# Nanobody design against the DUF3892 domain-containing protein

The target is the DUF3892 domain-containing protein from Nannocystis pusilla.

Target sequence: MTTEFWISHVDHETRTDGSKGGIERVCAWKHDVAARKLTDKKSYTRAQVVALLQAIDLGTRARLNVFYTTTLNETTSTWDRGAEVVLTRDGKYITTTPTDTTRDNLDELPKCDC

Starting nanobody, numbered sequentially along the chain: QVQLVESGGGLVQPGGSLRLSCAASGFTFRYYIMGWFRQDPGKEREFVAALSPTGVKTAYADSVKGRFTISRDNAKNTLYLQMNNPKPEDTAVYYCARTSGLDVVRDPEDYDYWGQGTQVTVSS

Predicted complex (target, then binder):
């Protein structure tokens, strides 16, 4: 059984020159598919998301967790599930799938509110 | 920190009107479904109305349909309840609430943050 998380918000590191750095934290919900709702909104550090993405079932070797982005469709007033969030090749950062050429391609999400 | 602060309650005559406001802070207001609930002493909270993030979808309790209107101003981070033609049975503490649900919901257990409430009294 795979736990599904939807990331709605991100915070970035601030570099010493004041510019935006990589993703430091995310705000993610658990998606309860049966109830059709998002629950248990929590803040997670990048390291925590990396660890969750690496977690596997020892018997089946299946991933235990999946993360997606989510955005509000302003025309329909509904939440759309976005891109799957994956580890970068070096396993240290997170990114979205295949239109992403940077290590932290979640920049369009608003700042965390949790 | 999420904060919801209701205002605009008070004494109103039957057949009059009153507008409640809920000022929201500490979260991205326009992303959330919002609702109004009310509670008499000794009773459970009762659903009044809910409104989707952009205002396209609404739900109302049957007892207020046609008399109350829920609305929001996302530029001002404010939720409203316009109470027209109030009746004595509308007397209650009114609460603003937030949910992360994917559609409007009526069950108070589906709402994760609540204001402290504002008293509305309709004279009999």
């Amino acid at each position: 059984m795979t736990t599904e998380f939807w990331i709605s918000h991100v915070d970035h590191e601030t570099r010493t020159d004041g510019s935006k750095g990589g993703i430091e934290r995310v705000c993610a919900w658990k998606h309860d598919v049966a109830a059709r709702k998002l629950t248990d909104k929590k803040s997670y550090t990048r390291a925590q998301v990396v660890a969750l993405l690496q977690a596997i079932d020892l018997g089946t070797r299946a991933r235990l967790n999946v993360f997606y982005t989510t955005t509000l469709n302003e025309t329909t007033s509904t939440w759309d599930r976005g891109a799957e969030v994956v580890l970068t090749r070096d396993g240290k950062y997170i990114t979205t799938t295949p239109t992403d050429t940077t290590r932290d391609n979640l920049d369009e999400l608003p700042k965390c509110d949790c | 920190q999420v904060q919801l602060v209701e205002s605009g309650g008070g004494l109103v005559q039957p057949g009059g009107s009153l507008r409640l406001s809920c000022a929201a802070s500490g979260f991205t207001f326009r992303y959330y479904i919002m609702g109004w609930f009310r509670q008499d002493p000794g009773k459970e909270r009762e659903f009044v109305a809910a409104l989707s993030p952009t205002g396209v979808k609404t739900a109302y309790a049957d007892s207020v349909k046609g008399r109350f209107t829920i609305s929001r101003d996302n530029a001002k981070n404010t939720l409203y309840l316009q109470m027209n033609n109030p009746k004595p049975e509308d007397t209650a503490v009114y609460y603003c609430a937030r949910t992360s649900g994917l559609d409007v919901v009526r069950d108070p257990e589906d709402y994760d943050y609540w204001g402290q409430g504002t008293q509305v009294t309709v004279s009999s």

All structures and outcomes here are computed, so a prediction rather than an experiment decides how each variant ranks.

## Edges of the binding loops

The replacement D110K in CDR3 ranks lower than the starting design. The binder's Asp110 forms a salt bridge with target Lys37, whereas the lysine variant cannot be placed on the target with confidence. Reversing the charge probably turns an attraction into a repulsion, and the starting sequence remains the working design.

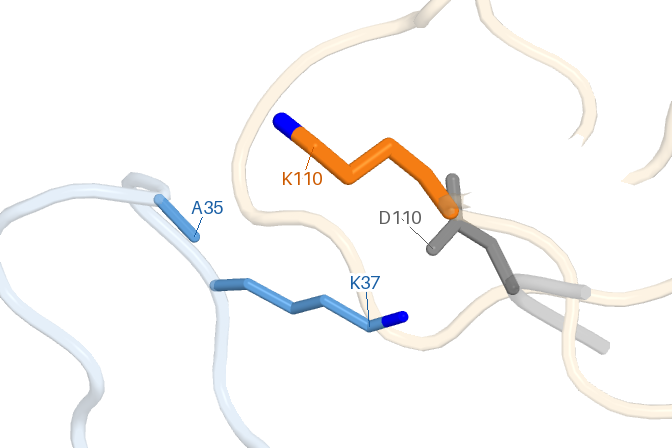
D110K is shown near target Ala35 and Lys37, with the old side chain in gray, the new one in orange and target residues in blue. Only one of the repeated predictions is pictured each time, with dashes for its possible hydrogen bonds; the text goes by what most predictions agree on, which may be fewer bonds.

Made together, R30Y in CDR1 and P53T in CDR2 underperform in silico. Binder Arg30 only grazes target Leu72, while Pro53 rests against it. The variant has no reliable predicted complex. Losing proline's nonpolar contact or its restraint on the loop may matter, but the effects of the two replacements cannot be separated.

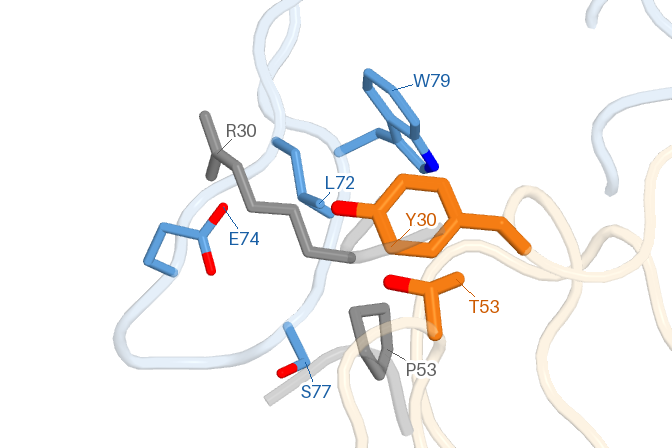
R30Y and P53T appear with target Leu72, Glu74, Ser77 and Trp79.

K57N in CDR2 ranks far higher and becomes the working design. Binder Lys57 makes only slight contact with target Thr76 and Thr78, but the shorter Asn57 hydrogen-bonds to the backbone of Thr76. Over in CDR3, binder Asp103 also gains a salt bridge with target Arg36. A compact, neutral amide seems to suit this target loop better than a long, flexible, charged side chain.

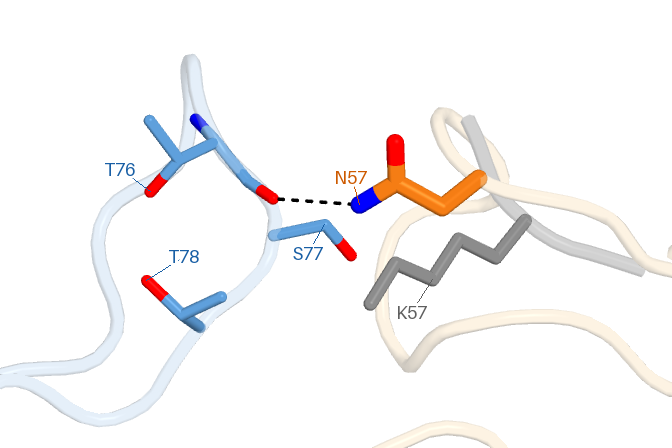
K57N is drawn beside target Thr76, Ser77 and Thr78.

## CDR3 and CDR2 along the target's strands

A variant combining S100I and G101D in CDR3 falls far below the working design. Binder Ser100 shares a main-chain hydrogen bond with target Leu38, and Gly101 lies just within reach of target Arg36 and Lys37. With both replaced, the binding arrangement is uncertain. A branched isoleucine could crowd the backbone pairing, or the loop could miss glycine's flexibility; either replacement might be responsible.

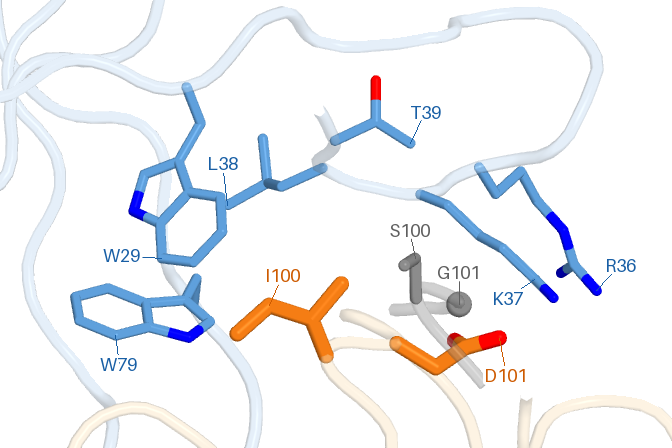
S100I and G101D are shown with target Trp29, Trp79 and the stretch from Arg36 to Thr39.

T54F in CDR2 also underperforms by a wide margin in silico. Binder Thr54 lies against target Glu74 and hydrogen-bonds to target Ser77 through both backbone and side chain. No dependable complex emerges with phenylalanine. In this design, with proline at the neighboring position 53, trading a small hydroxyl-bearing side chain for a bulky ring appears to be poorly tolerated.

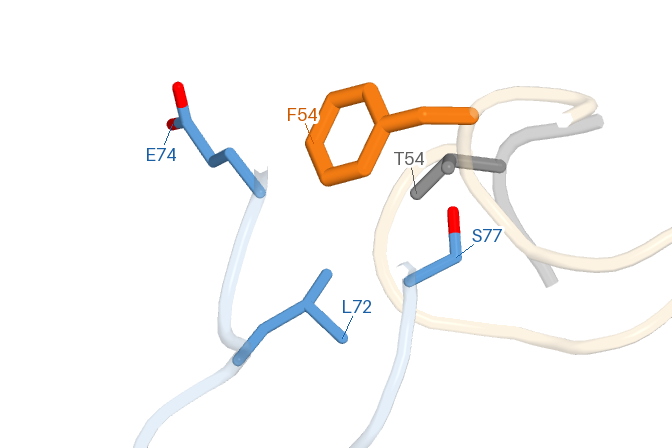
T54F is pictured among target Leu72, Glu74 and Ser77.

With G101L, the nanobody ranks far lower. Where binder Gly101 merely brushes target Arg36 and Lys37, leucine settles against target Thr39, and the wider interface shifts. Binder Phe27 and Tyr31 pick up contacts with target Asp113 and Pro110, respectively, and binder Tyr32 hydrogen-bonds to target Lys41. However, the hydrogen bonds from binder Tyr31, Asn57 and Ser100 to target Trp79, Thr76 and Leu38 disappear. These all involve backbone atoms and seem to be worth more than the new contacts.

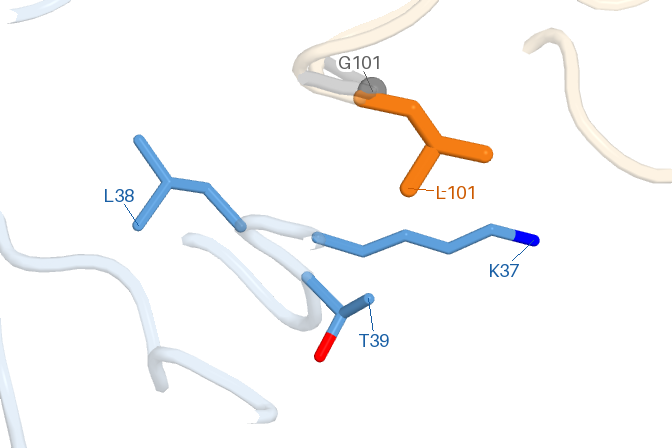
G101L is shown near target Lys37, Leu38 and Thr39, with the old binder laid onto the new pose.

## The tryptophan-rich surface and its rim

T28S in CDR1, though chemically conservative, ranks far below the working design. Binder Thr28 hardly reaches target Asp113, while serine sits against it and hydrogen-bonds to it. Binder Tyr32 gains a hydrogen bond to target Lys41, and binder Ser100 and Leu102 gain packing against target Trp29 and Lys37. Yet those same CDR3 residues lose their main-chain hydrogen bonds to target Leu38 and Arg36. As with G101L, disturbed backbone pairing may outweigh the local gain.

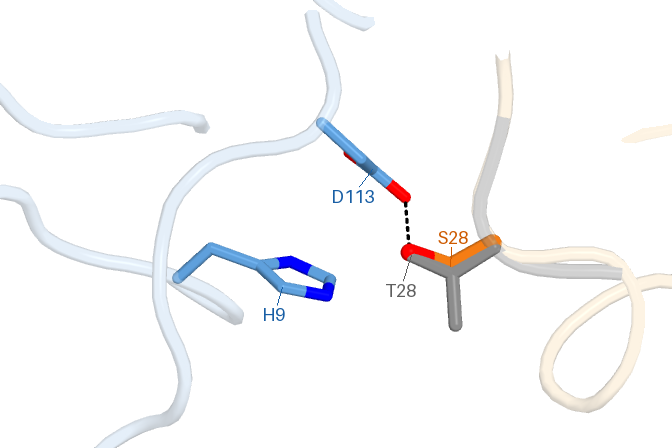
T28S appears with target His9 and Asp113, with the old binder superimposed on the new pose.

The CDR3 replacement L102W underperforms heavily in silico. Binder Leu102 nestles among target Trp6, Arg36 and Leu38 while its backbone pairs with that of Arg36. The tryptophan variant finds no convincing placement. Both side chains are hydrophobic, so size and shape are the likely problem: a rigid indole may not fit while the backbones stay paired.

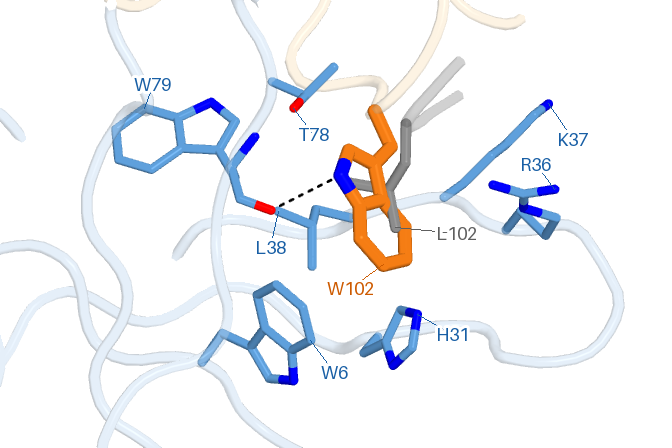
L102W is drawn among target residues including Trp6, His31, Arg36, Leu38 and Trp79.

Pairing T54I with V56N in CDR2 gives a much lower-ranking variant. Binder Thr54 contacts target Glu74 and hydrogen-bonds to target Ser77, against which binder Val56 also leans. Isoleucine removes a hydroxyl, and asparagine makes a small nonpolar contact polar. Either could unsettle the loop, but the predicted complex is too uncertain to show how.

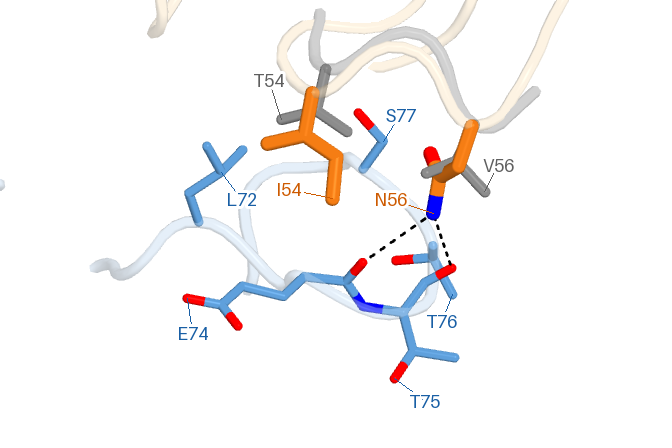
T54I and V56N are shown with target Leu72 and the stretch from Glu74 to Ser77.

Y31R in CDR1 ranks far lower as well. Binder Tyr31 fits its ring against target His9, Trp29 and Trp79, hydrogen-bonds to His9 and target Asp113, and bonds to Trp79 through its backbone. With arginine, the nanobody has no trustworthy pose. Although arginine could in principle pair with Asp113, it probably cannot reproduce the fit of a tyrosine ring among aromatic neighbors.

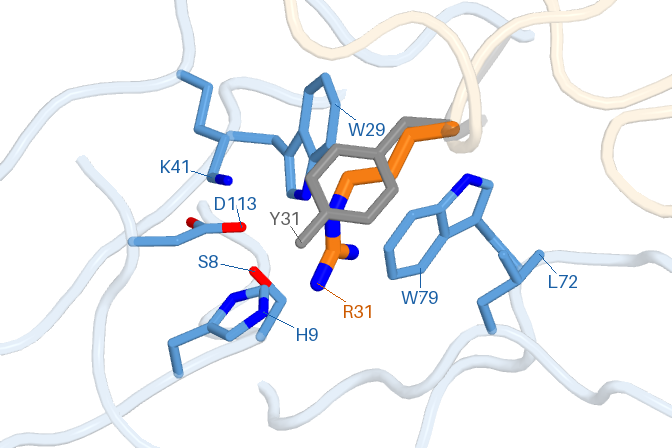
Y31R is shown near target His9, Trp29, Trp79 and Asp113, with the variant laid onto the earlier design's pose.

## Around target Ser77, Trp79 and Trp29

P53H in CDR2 outperforms the working design in silico and is carried forward alongside K57N. Binder Pro53 contacts only target Leu72. Histidine keeps that contact, reaches target Trp79 and forms hydrogen bonds with both the backbone and side chain of target Ser77. Its ring, flat yet polar, seems well matched to a site where hydrophobic surface borders hydrogen-bonding groups. The gain comes even though binder Leu102 loses contact with target Trp6.

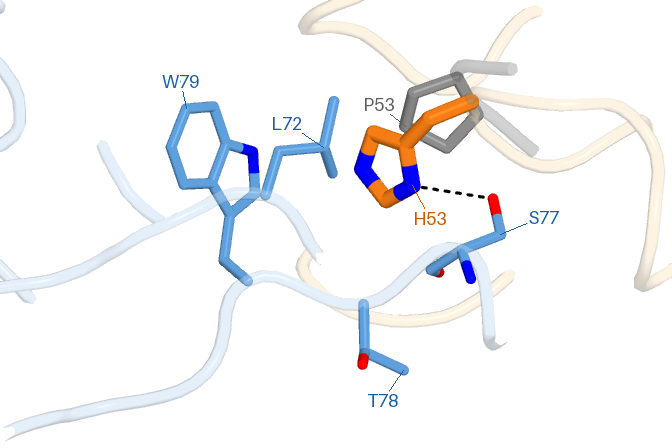
P53H is pictured with target Leu72, Ser77, Thr78 and Trp79.

Against this new working design, Y32W in CDR1 ranks far lower. Binder Tyr32 rests on target Trp29, and enlarging it leaves the complex without a well-defined arrangement. Aromatic character alone is apparently not enough here, perhaps because the broader indole cannot sit where the tyrosine ring does.

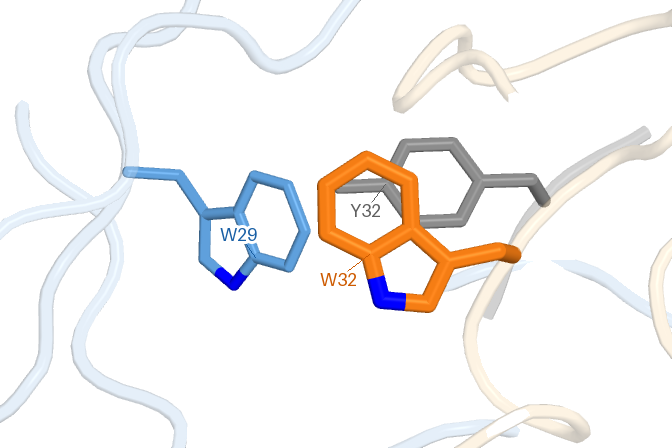
Y32W is drawn next to target Trp29.

The H53M variant underperforms sharply in silico. Binder His53 combines packing against target Leu72 and Trp79 with hydrogen bonding to target Ser77, while methionine yields no reliable pose. Methionine could supply hydrophobic surface, but it has neither histidine's polar ring nor the backbone restraint of the earlier proline, which may explain the drop.

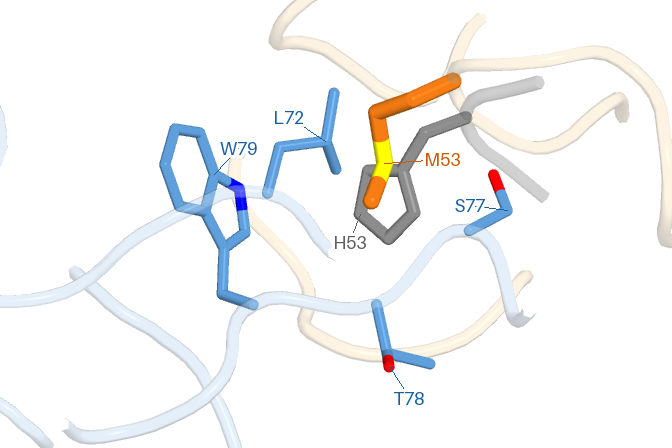
H53M appears beside target Leu72, Ser77, Thr78 and Trp79.

T54F in CDR2 together with G101H in CDR3 ranks higher, and both replacements join the working design. Binder Phe54 gives up threonine's side-chain hydrogen bonds to target Glu74 and Ser77. It keeps the backbone bond to Ser77 and the packing against Glu74, and spreads onto target Leu72 and Ser77. Binder His101 lies along target Arg36 and Lys37, which glycine scarcely reaches, and hydrogen-bonds to the backbone of target Ala35. Binder Val56 adds a contact with target Thr76.

T54F alone ranks far lower in the earlier Pro53 design, so its surroundings matter. His53 may position the loop to accept the ring, or His101 may supply the gain; no variant separates these possibilities.

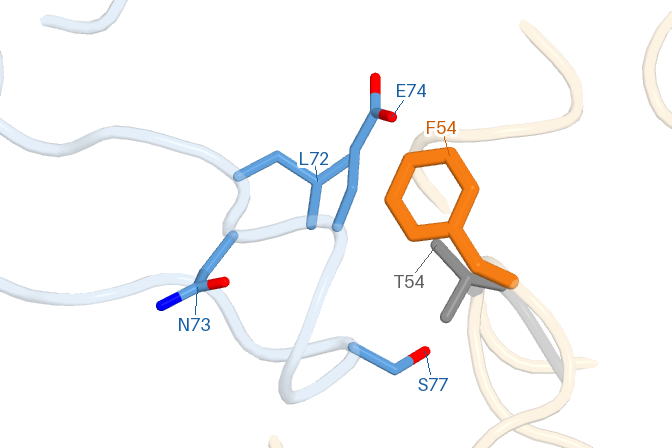
T54F is shown with target Leu72, Asn73, Glu74 and Ser77.

Combining Y32R in CDR1 with S52L in CDR2 drops the nanobody far down the ranking. Binder Tyr32 provides a ring against target Trp29, and binder Ser52 hydrogen-bonds to target Ser77. The variant cannot be positioned with any certainty. Arginine removes the ring and leucine removes the hydroxyl, so either loss, or both, could account for the result.

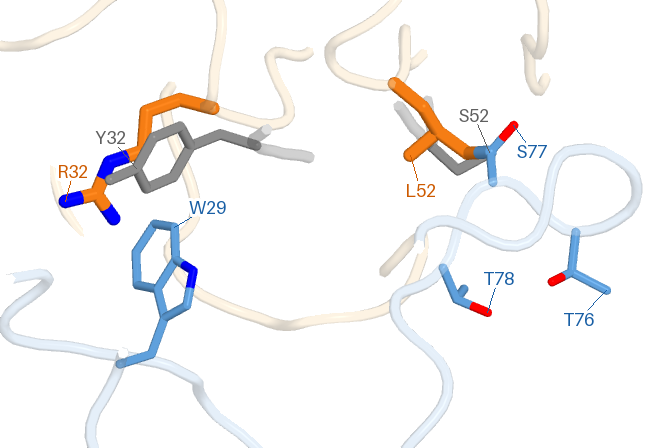
Y32R and S52L are drawn with target Trp29, Thr76, Ser77 and Thr78.

## The aromatic cluster and the Arg36–Leu38 strand

Y31K in CDR1 plus S100V in CDR3 greatly underperforms the working design in silico. Binder Tyr31 now contacts target His9, Trp29, Leu72, Trp79 and Asp113, while binder Ser100 maintains its main-chain bond to target Leu38. The prediction settles on no credible complex for the variant. The result echoes Y31R, but valine's branching could also disturb the backbone pairing, so lysine cannot take all the blame.

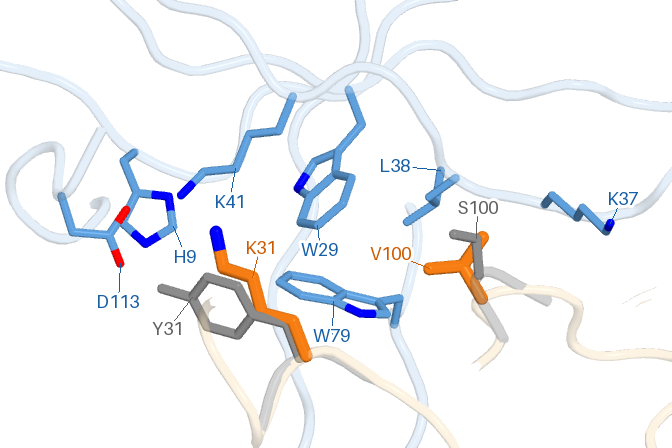
Y31K and S100V appear near target His9, Trp29, Leu38, Trp79 and Asp113, with the variant superimposed on the earlier design's pose.

L102M in CDR3 ranks about level with the working design, which keeps its leucine. Like binder Leu102, methionine contacts target Trp6, Arg36 and Leu38 and preserves the main-chain bond to Arg36. It exchanges a contact with target Trp79 for one with target Lys37. Set beside L102W, this suggests that the site accepts moderately sized hydrophobic chains more readily than a large, rigid ring.

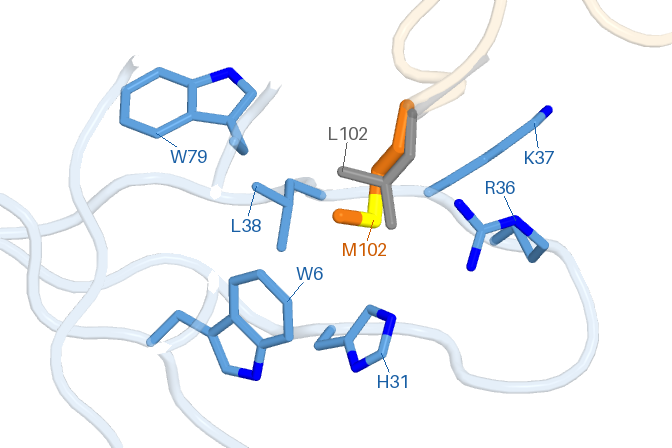
L102M is pictured among target Trp6, His31, Arg36, Lys37, Leu38 and Trp79.

## The whole interface

The best design overall carries P53H, T54F, K57N and G101H. It ranks far higher than the starting nanobody, and its interface is predicted with confidence.

Final sequence: QVQLVESGGGLVQPGGSLRLSCAASGFTFRYYIMGWFRQDPGKEREFVAALSHFGVNTAYADSVKGRFTISRDNAKNTLYLQMNNPKPEDTAVYYCARTSHLDVVRDPEDYDYWGQGTQVTVSS

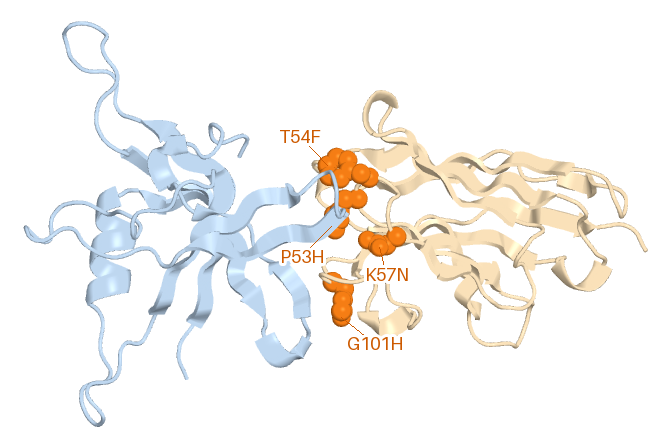
The whole final complex is shown with the target in pale blue, the binder in pale orange and side chains that differ from the start as orange spheres.

In CDR1, the predictions favor tyrosine at binder positions 31 and 32. Tyr31 offers a ring to target His9, Trp29 and Trp79 and a hydroxyl to His9 and target Asp113, while Tyr32 also meets Trp29. Threonine is preferred to serine at position 28, despite making little contact.

In CDR2, they favor hydrogen-bonding side chains facing target Thr76 and Ser77: a small serine at binder position 52, a polar histidine ring at 53 and a short asparagine at 57. The gains from His53 and Asn57 are each isolated by a single replacement. Binder Phe54 and Val56 add nonpolar packing, although Phe54 is supported only in the company of His53 and His101.

In CDR3, the favored designs pair the backbone of binder Ser100 and Leu102 with target Leu38 and Arg36, and methionine serves about as well as leucine at 102. Binder His101, tested only with Phe54, adds contacts while leaving that pairing intact. The binder's acidic Asp103 and Asp110 face target Arg36 and Lys37, the former through a salt bridge and the latter, in the final design, through a backbone hydrogen bond.

The predictions disfavor positive charge at binder positions 31 and 110, tryptophan at 32 or 102, methionine at 53 and leucine at 101. Branched hydrophobic side chains at 100 are also suspect, though tested only in pairs. More generally, they disfavor replacements that gain local contacts at the expense of CDR3's backbone pairing with the target strand.